The site on this glutathione S-transferase N-terminal domain, from Pseudomonadota, posed a problem of mixed chemistry. A largely helical surface of small and aliphatic side chains was bordered by arginines and glutamates, so a binder had to cover nonpolar carbon without stranding the charges beside it. All structures and binding outcomes here were computed, and none came from an assay.

Target sequence: MRLIGMLDSPYVRRVAISLKAMGIPFTHEPVSVFRHYDIFAAINPVVKAPTLVAADGTVLMDSTLILDHVERLVPQESRLTPADLHEHARAQRIVGLALVACEKAVQIVYELNLRPVEKQHQPWIDRNRPLRAVALFCRGRR

Starting minibinder: DSSSSSSESSKNFEKFFIHAATILIQVKKFNSEIADEAIEAIKKILKEEGDDDLFKVLLKTLKKVAKEINS

The predicted pose of the binder on its target:
């Protein structure tokens, strides 16, 4: 099981810590969606961190979908989410608030990367390279 | 383990809070104000549900995860 992405991503670190807490063995490969684009694209053509390569070679992405899958690899007592439907809904609400906070924090990092060129809200000086990396990093799909 | 019982809800919520705590500690490294706003929103929700004790469990889990990440 291979976890692909940089640990400076809160989403990549979320997966890494969750795998450790569940006792799931994995290797971590620090591949940047920005600095190592071609290497990352060879593993996952969508170039999304985190990417998880399962033992059977299945390529998974989106930290929430990854964790939903890997929790099914352990018995209920090792899982991080409760089995009771009512408690599960409360868990998901609280995790959702934390993920919204993460999304806001990543958007502010994106804004700070643009501030050196702010007098140009004409806009296209260097912004496409950082914006593309941040956009790929932050756009969770599936 | 003298305080534990098989139906002890605080232990169940401690495991469950690992997801939220991990995210919030990482957010705090990027921007502590946003992390604190999220923690206050969670506190408010738990208070509305009449469960201030669960917020204490969240704070305990945040401290535990922060030690693991910073070590």
């Amino acid at each position: 099981m291979r976890l692909i992405g940089m640990l400076d991503s809160p989403y990549v670190r979320r997966v890494a810590i969750s795998l450790k807490a569940m006792g799931i063995p994995f290797t971590h490969e620090p591949v940047s969606v920005f600095r190592h684009y071609d290497i990352f694209a060879a593993i996952n053509p969508v170039v999304k961190a985190p990417t998880l390569v399962a033992a059977d070679g299945t390529v998974l992405m989106d930290s929430t979908l990854i964790l939903d899958h890997v929790e099914r690899l352990v018995p209920q007592e090792s899982r991080l989410t409760p089995a009771d439907l009512h408690e599960h809904a409360r868990a998901q609400r609280i995790v959702g608030l934390a993920l919204v906070a993460c999304e806001k924090a990543v958007q502010i990092v994106y804004e700070l990367n643009l501030r050196p060129v702010e007098k140009q809200h004409q806009p296209w000086i260097d912004r496409n390279r950082p914006l593309r990396a941040v956009a790929l990093f932050c756009r969770g799909r599936r | 383990d003298s305080s534990s019982s098989s139906s002890e809800s605080s232990k169940n919520f401690e495991k469950f809070f690992i997801h939220a705590a991990t995210i919030l500690i990482q957010v705090k490294k990027f921007n502590s104000e946003i992390a604190d706003e999220a923690i206050e929103a969670i506190k408010k929700i738990l208070k509305e549900e009449g469960d201030d004790d669960l917020f204490k469990v969240l704070l305990k889990t945040l401290k535990k995860v922060a030690k693991e990440i910073n070590s």

The binder met the target mainly through its first two helices. Each step was made on the best design so far and compared with it. Substituted positions are always the binder's, and the residues they contact are the target's.

## Step 1: A20V

Ala20, in helix 1, only grazed the target's Ile94, Val95 and Ala98. Carrying A20V, the binder was greatly improved in predicted binding, and the substitution was kept. Val20 settled against Ile94 and Val95, and the binder's His19 gained a hydrogen bond to Arg14, although its Glu49 lost a salt bridge to Arg93. The added methyl groups probably filled a hydrophobic gap.

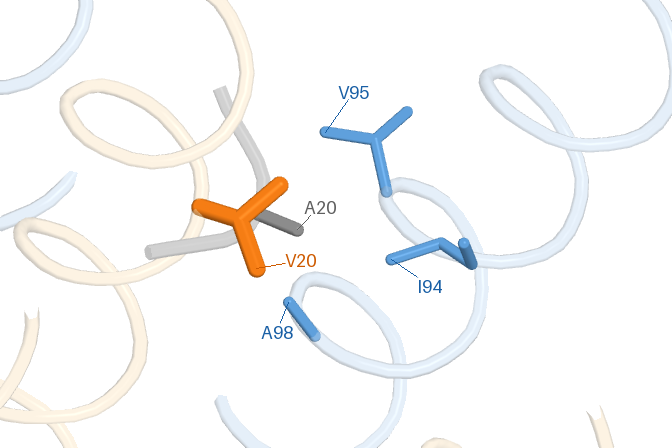
A20V beside Ile94, Val95 and Ala98, with the old side chain gray, the new one orange and target residues blue. Each close-up shows one of several predicted models, with close polar atoms joined by dashes; only those that persist from model to model count as bonds in the text.

## Step 2: I18S/I34F

Ile18, in helix 1, brushed the target's Ile17, while Ile34, in helix 2, lay against Ala101, Lys104 and Ala105. With both substitutions, the binder was predicted to grip the target far worse. Ser18 made no lasting contact, whereas Phe34 kept the old partners and added Ile108. Serine's weaker helix propensity or the ring's bulk could have been responsible.

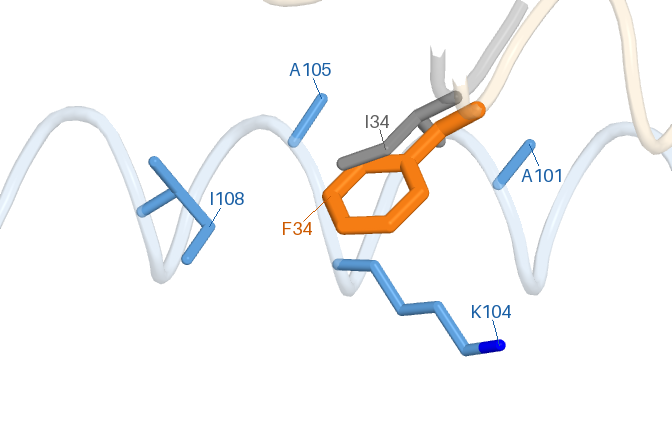
I34F with target Ala101, Lys104, Ala105 and Ile108.

## Step 3: F30I

Phe30, in helix 1, spanned the target's Pro10, Ala105, Val106 and Val109. According to the prediction, F30I made the binder no better or worse at holding the target, and Phe30 stayed. Ile30 retained only Ala105, suggesting that the ring's wider reach contributed little.

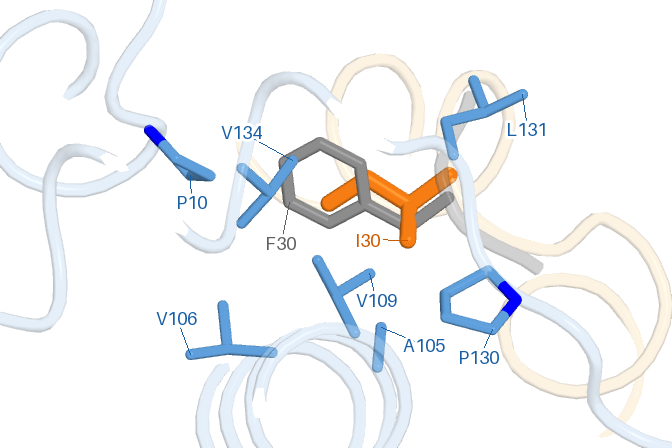
F30I among target residues including Pro10, Ala105, Val106 and Val109.

## Step 4: L24A

Leu24, in helix 1, rested on the target's Ala98. When L24A was modeled, the complex was strongly destabilized. Ala24 no longer held any contact, and the binder's His19 lost its packing against Arg14. New hydrogen bonds elsewhere did not compensate. Facing so small a residue, the binder probably had to supply the nonpolar bulk.

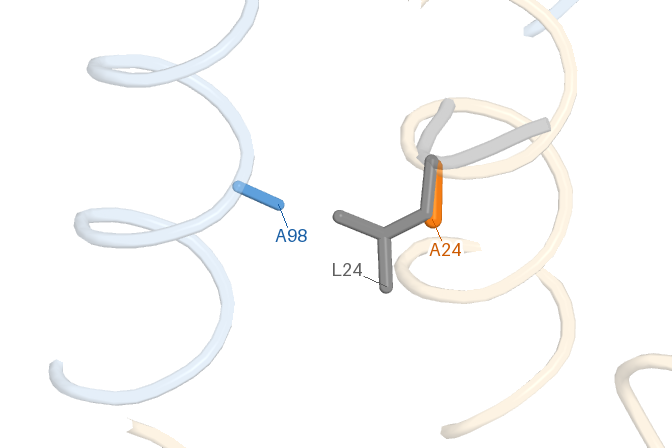
L24A opposite target Ala98.

## Step 5: A41M

Ala41, in helix 2, lay just within reach of the target's Leu97. The A41M variant's predicted affinity was maintained, and the substitution was not adopted. Methionine did lie against Leu97, but the fuller contact brought no evident benefit.

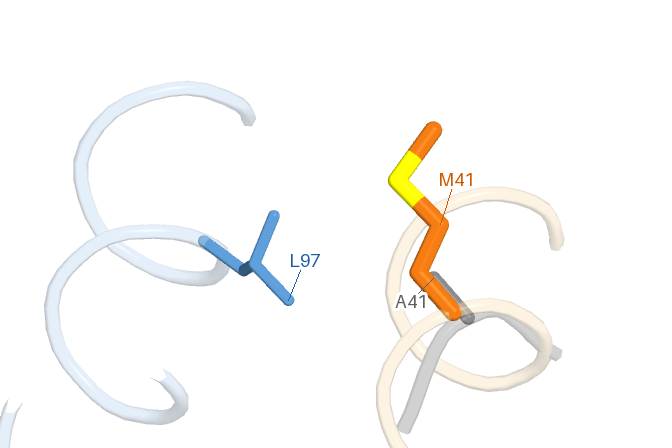
A41M beside target Leu97.

## Step 6: I42Y

Ile42, in helix 2, leaned on the target's Ile94. Carrying I42Y, the binder was severely impaired in predicted binding. It could not be placed reliably, so its contacts were unknown. A rigid phenol may have been too large for a space suited to isoleucine.

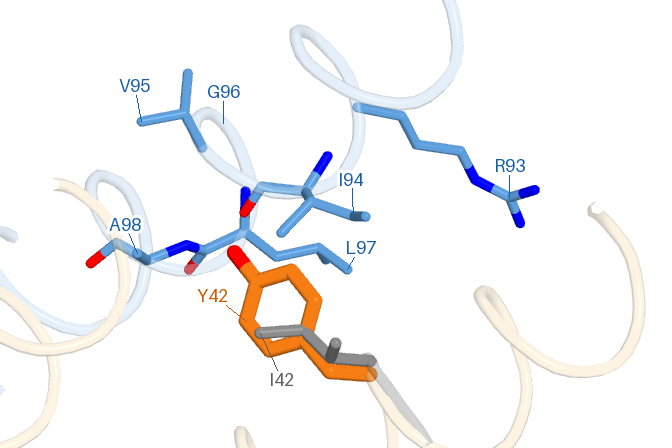
I42Y laid onto the earlier design's pose, near target Arg93, Ile94, Leu97 and Ala98.

## Step 7: E49I

Glu49, in helix 2, lay along the target's Arg90 and formed a salt bridge with it. With E49I, the modeled binder gripped about the same, and Glu49 stayed. Ile49 still touched Arg90, but the salt bridge went, as did the one from the binder's Asp51. These ion pairs were perhaps worth little, or were offset by new packing of the binder's His19 on Leu67 and Ile45 on Ile94.

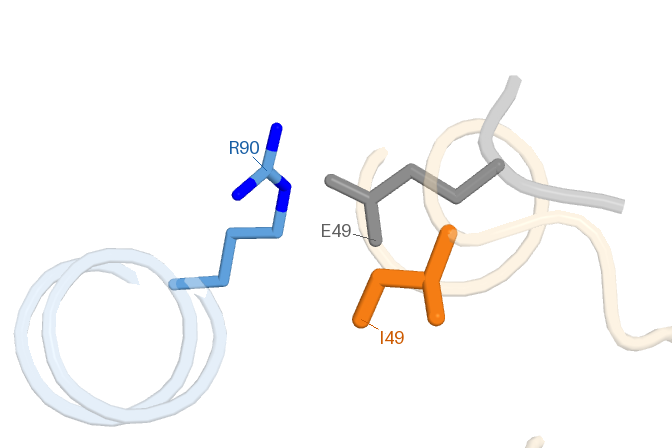
E49I beside target Arg90.

## Step 8: L24M/I45V

Leu24 contacted the target's Ala98, and Ile45, in helix 2, its Arg93. The prediction left the double variant no better or worse at holding the target, and it was set aside. Both new side chains kept those partners. Methionine apparently preserved the reach that alanine had lacked at position 24.

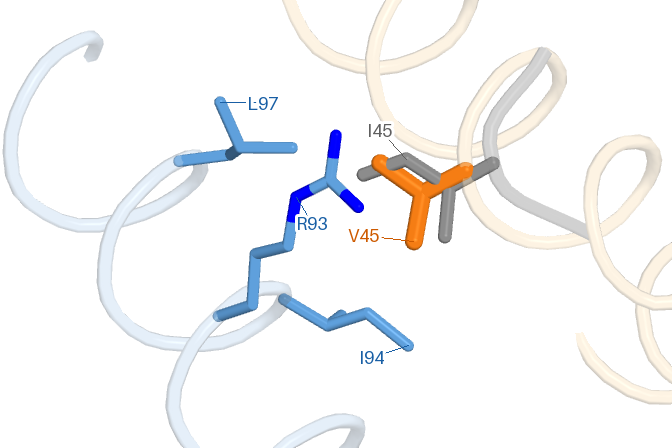
I45V with target Arg93, Ile94 and Leu97.

## Step 9: V20F

Val20 sat against the target's Ile94 and Val95. When V20F was modeled, the complex was greatly destabilized, and no trustworthy binding arrangement emerged. The gap that valine filled was probably too shallow for an aromatic ring.

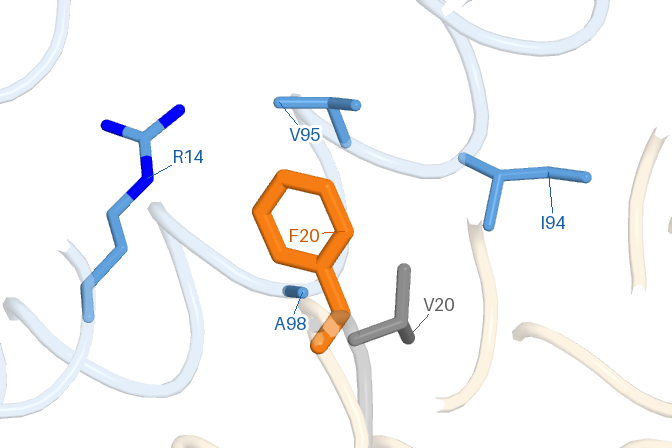
V20F with target Arg14, Ile94, Val95 and Ala98.

## Step 10: L54R

Leu54, in helix 3, made only glancing contact with the target's Arg90. The L54R variant's computed affinity was essentially maintained, and Leu54 stayed. Arg54 formed a salt bridge with Glu87, but such peripheral pairs often barely repay the cost of shedding water.

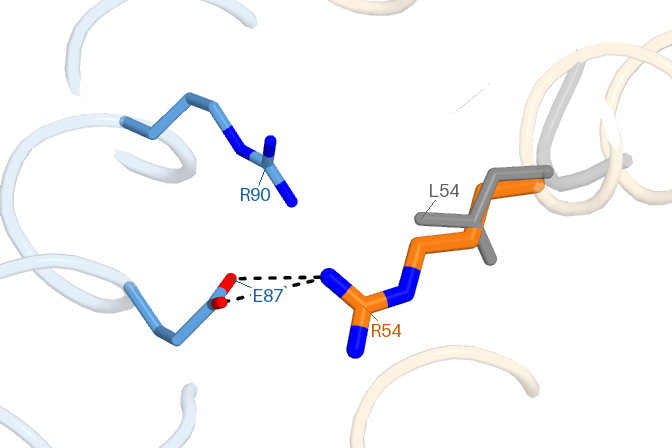
L54R near target Glu87 and Arg90.

## Step 11: K15R

Lys15, in helix 1, lay against the target's Leu80. Carrying K15R, the binder was about unchanged in predicted binding, and lysine was retained. Arg15 contacted Ser78 and Leu80 and hydrogen-bonded to the backbone of Ala21, Ser78 and Arg79. Either long, basic side chain seemed to suit this loop.

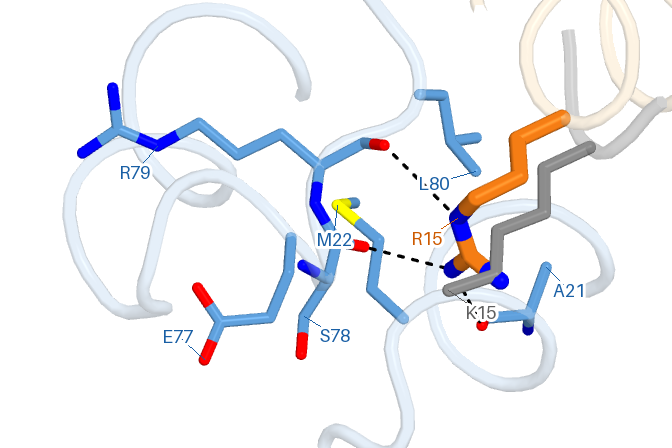
K15R with target residues including Ala21, Ser78, Arg79 and Leu80.

## Step 12: V27M/I42R

Val27, in helix 1, fitted against the target's Ala101 and Cys102, and Ile42 against Ile94. With V27M/I42R, the binder was expected to grip far worse, and its placement was too uncertain to read contacts from. Methionine could have crowded its site, or arginine could have put charge on a hydrophobic patch; the pair did not separate these possibilities.

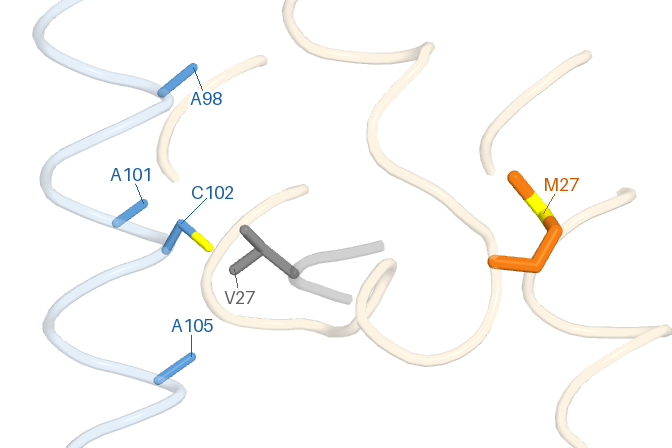
V27M laid onto the earlier design's pose, near target Ala98, Ala101, Cys102 and Ala105.

## Step 13: V27I

Here Val27, facing the target's Ala101 and Cys102, was changed alone. According to the prediction, V27I made the binder much worse at holding the target. Ile27 kept both partners, but the binder's Leu24 came away from Ala98. One extra carbon may have propped the helices apart, which would also make the earlier methionine suspect.

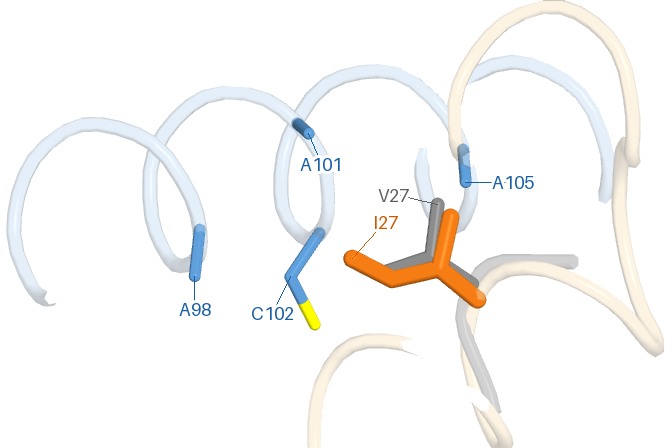
V27I with target Ala98, Ala101, Cys102 and Ala105.

## Step 14: K15F/H19Y

Lys15 touched the target's Leu80, while His19, a helical turn along, lay against Arg14 and hydrogen-bonded to it. When K15F/H19Y was modeled, the complex was sharply destabilized. Phe15 reached Ile17, Ala21 and Leu80, and Tyr19 reached Pro10, Tyr11, Arg14 and Leu99. However, the hydrogen bond disappeared, and the binder's Ile23 and Phe30 lost Leu99 and Val106, respectively. Either ring may have shifted helix 1.

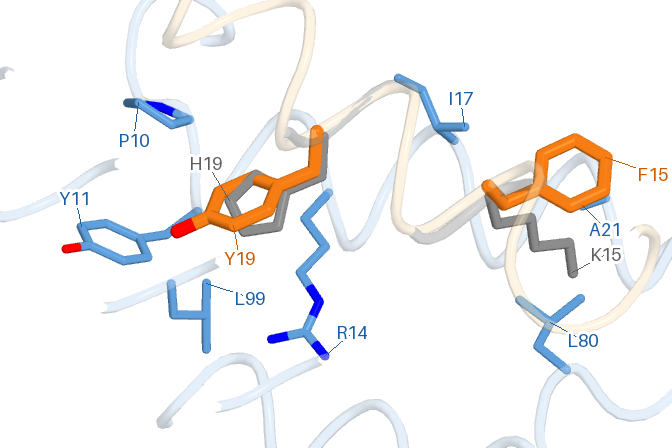
K15F/H19Y, with the old binder laid onto the new pose, near target Pro10, Tyr11, Arg14, Ile17, Ala21, Leu80 and Leu99.

## Step 15: V20I/A41F

Val20 contacted the target's Ile94 and Val95, and Ala41 skimmed Leu97. The V20I/A41F variant's predicted affinity decreased steeply. Ile20 added Ala98 to its partners, while Phe41 found no steady contact. Overfilling at position 20 would agree with V20F, but an awkward ring at position 41 could equally have been the cause.

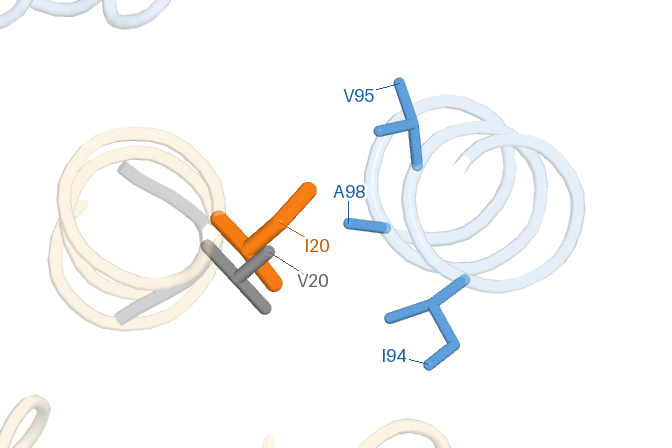
V20I with target Ile94, Val95 and Ala98.

## Step 16: F13W

Phe13, in helix 1, touched the target's Ala91. Carrying F13W, the binder was improved in predicted binding, and this became the best design so far. Trp13 spread across Pro82, Arg90, Ala91 and Ile94 and hydrogen-bonded to Glu87. The indole probably suited this boundary by offering both a broad nonpolar face and an NH donor.

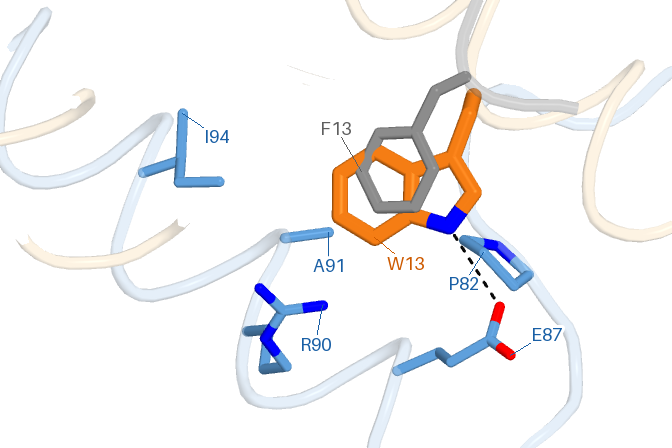
F13W with target Pro82, Glu87, Arg90, Ala91 and Ile94.

## Step 17: F16L/E37Q

Phe16, in helix 1, contacted the target's Thr81, Ala91, Ile94 and Val95; Glu37, in helix 2, had no regular partner. With F16L/E37Q, the binder was predicted to grip better, and both were carried forward. Leu16 lay against Leu80, Ala91 and Val95, and the binder's Ile45 and Leu46 gained backbone hydrogen bonds to Arg90. Leucine may have fitted more easily beside the new tryptophan. Gln37 remained out of contact, though removing a charge could also have mattered.

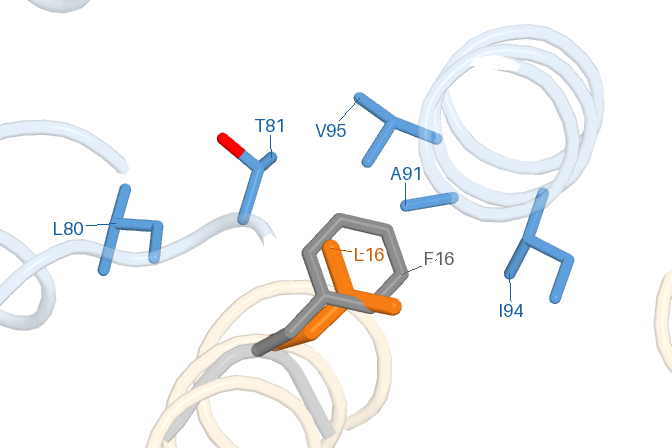
F16L with target Leu80, Thr81, Ala91, Ile94 and Val95.

## Step 18: K15A/L16F

Lys15 now lay against the target's Ala21, Ser78 and Leu80 and hydrogen-bonded to the Glu77 backbone, while Leu16 contacted Leu80, Ala91 and Val95. According to the prediction, K15A/L16F made the binder far worse at holding the target. Ala15 only brushed Ala21 and Leu80, Phe16 exchanged Leu80 for Ile94, and the binder's Asn12 lost its hold on Gln76 and Pro82. The grip on this loop appeared to loosen, though neither substitution could be blamed alone.

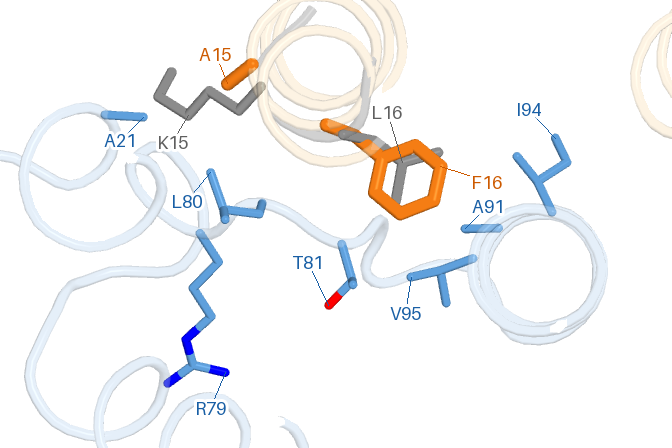
K15A/L16F with target residues including Ala21, Leu80, Ala91, Ile94 and Val95.

## Step 19: I69V

Ile69, in helix 3, had no persistent target contact by this stage. When I69V was modeled, the complex was essentially unaffected, and Ile69 stayed. Valine made no contact either, consistent with a conservative change away from the interface.

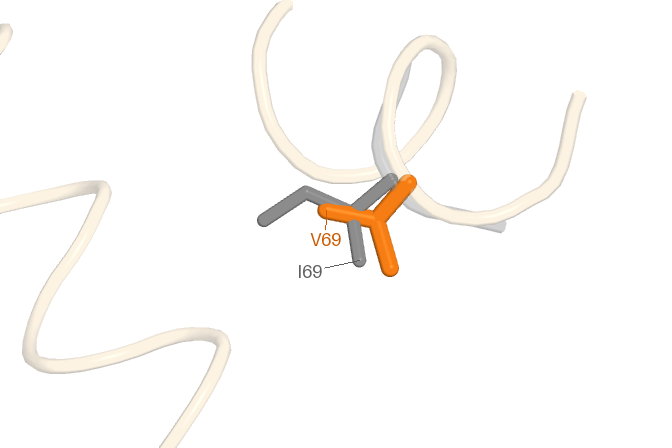
I69V, with no target residue close enough to be drawn.

## What the target wants

The best design overall came from step 17 and carried F13W/F16L/A20V/E37Q. It was predicted to bind far better than the start, with a confidently modeled interface.

Final sequence: DSSSSSSESSKNWEKLFIHVATILIQVKKFNSEIADQAIEAIKKILKEEGDDDLFKVLLKTLKKVAKEINS

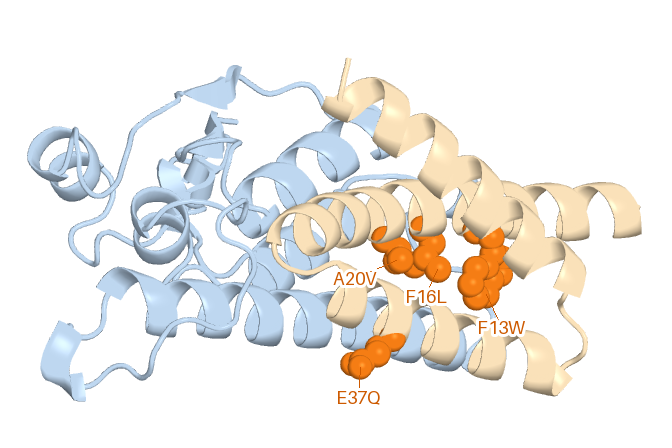
The final complex, with the target pale blue, the binder pale orange and side chains differing from the start as orange spheres.

The predictions favored closely sized hydrophobic side chains along the target helix running from Ala91 to Cys102. On the binder, that meant valine at 20 and 27, leucine or methionine at 24, isoleucine at 42 and probably leucine at 16, with Ile23 covering Ala98 and Leu99. At the polar margin they favored Trp13, which could both pack and donate a hydrogen bond to the target's Glu87. Less certainly, since the losses came from paired substitutions, they favored keeping His19 against the target's Arg14 and lysine or arginine at 15 against its loop around Leu80.

The changes to avoid, by these predictions, were aromatic rings at binder positions 20 and 42, even slight enlargement at 27, and truncation at 24. Positions 30, 49, 54 and 69 tolerated the changes tried, and added peripheral salt bridges or hydrogen bonds did not by themselves raise predicted affinity.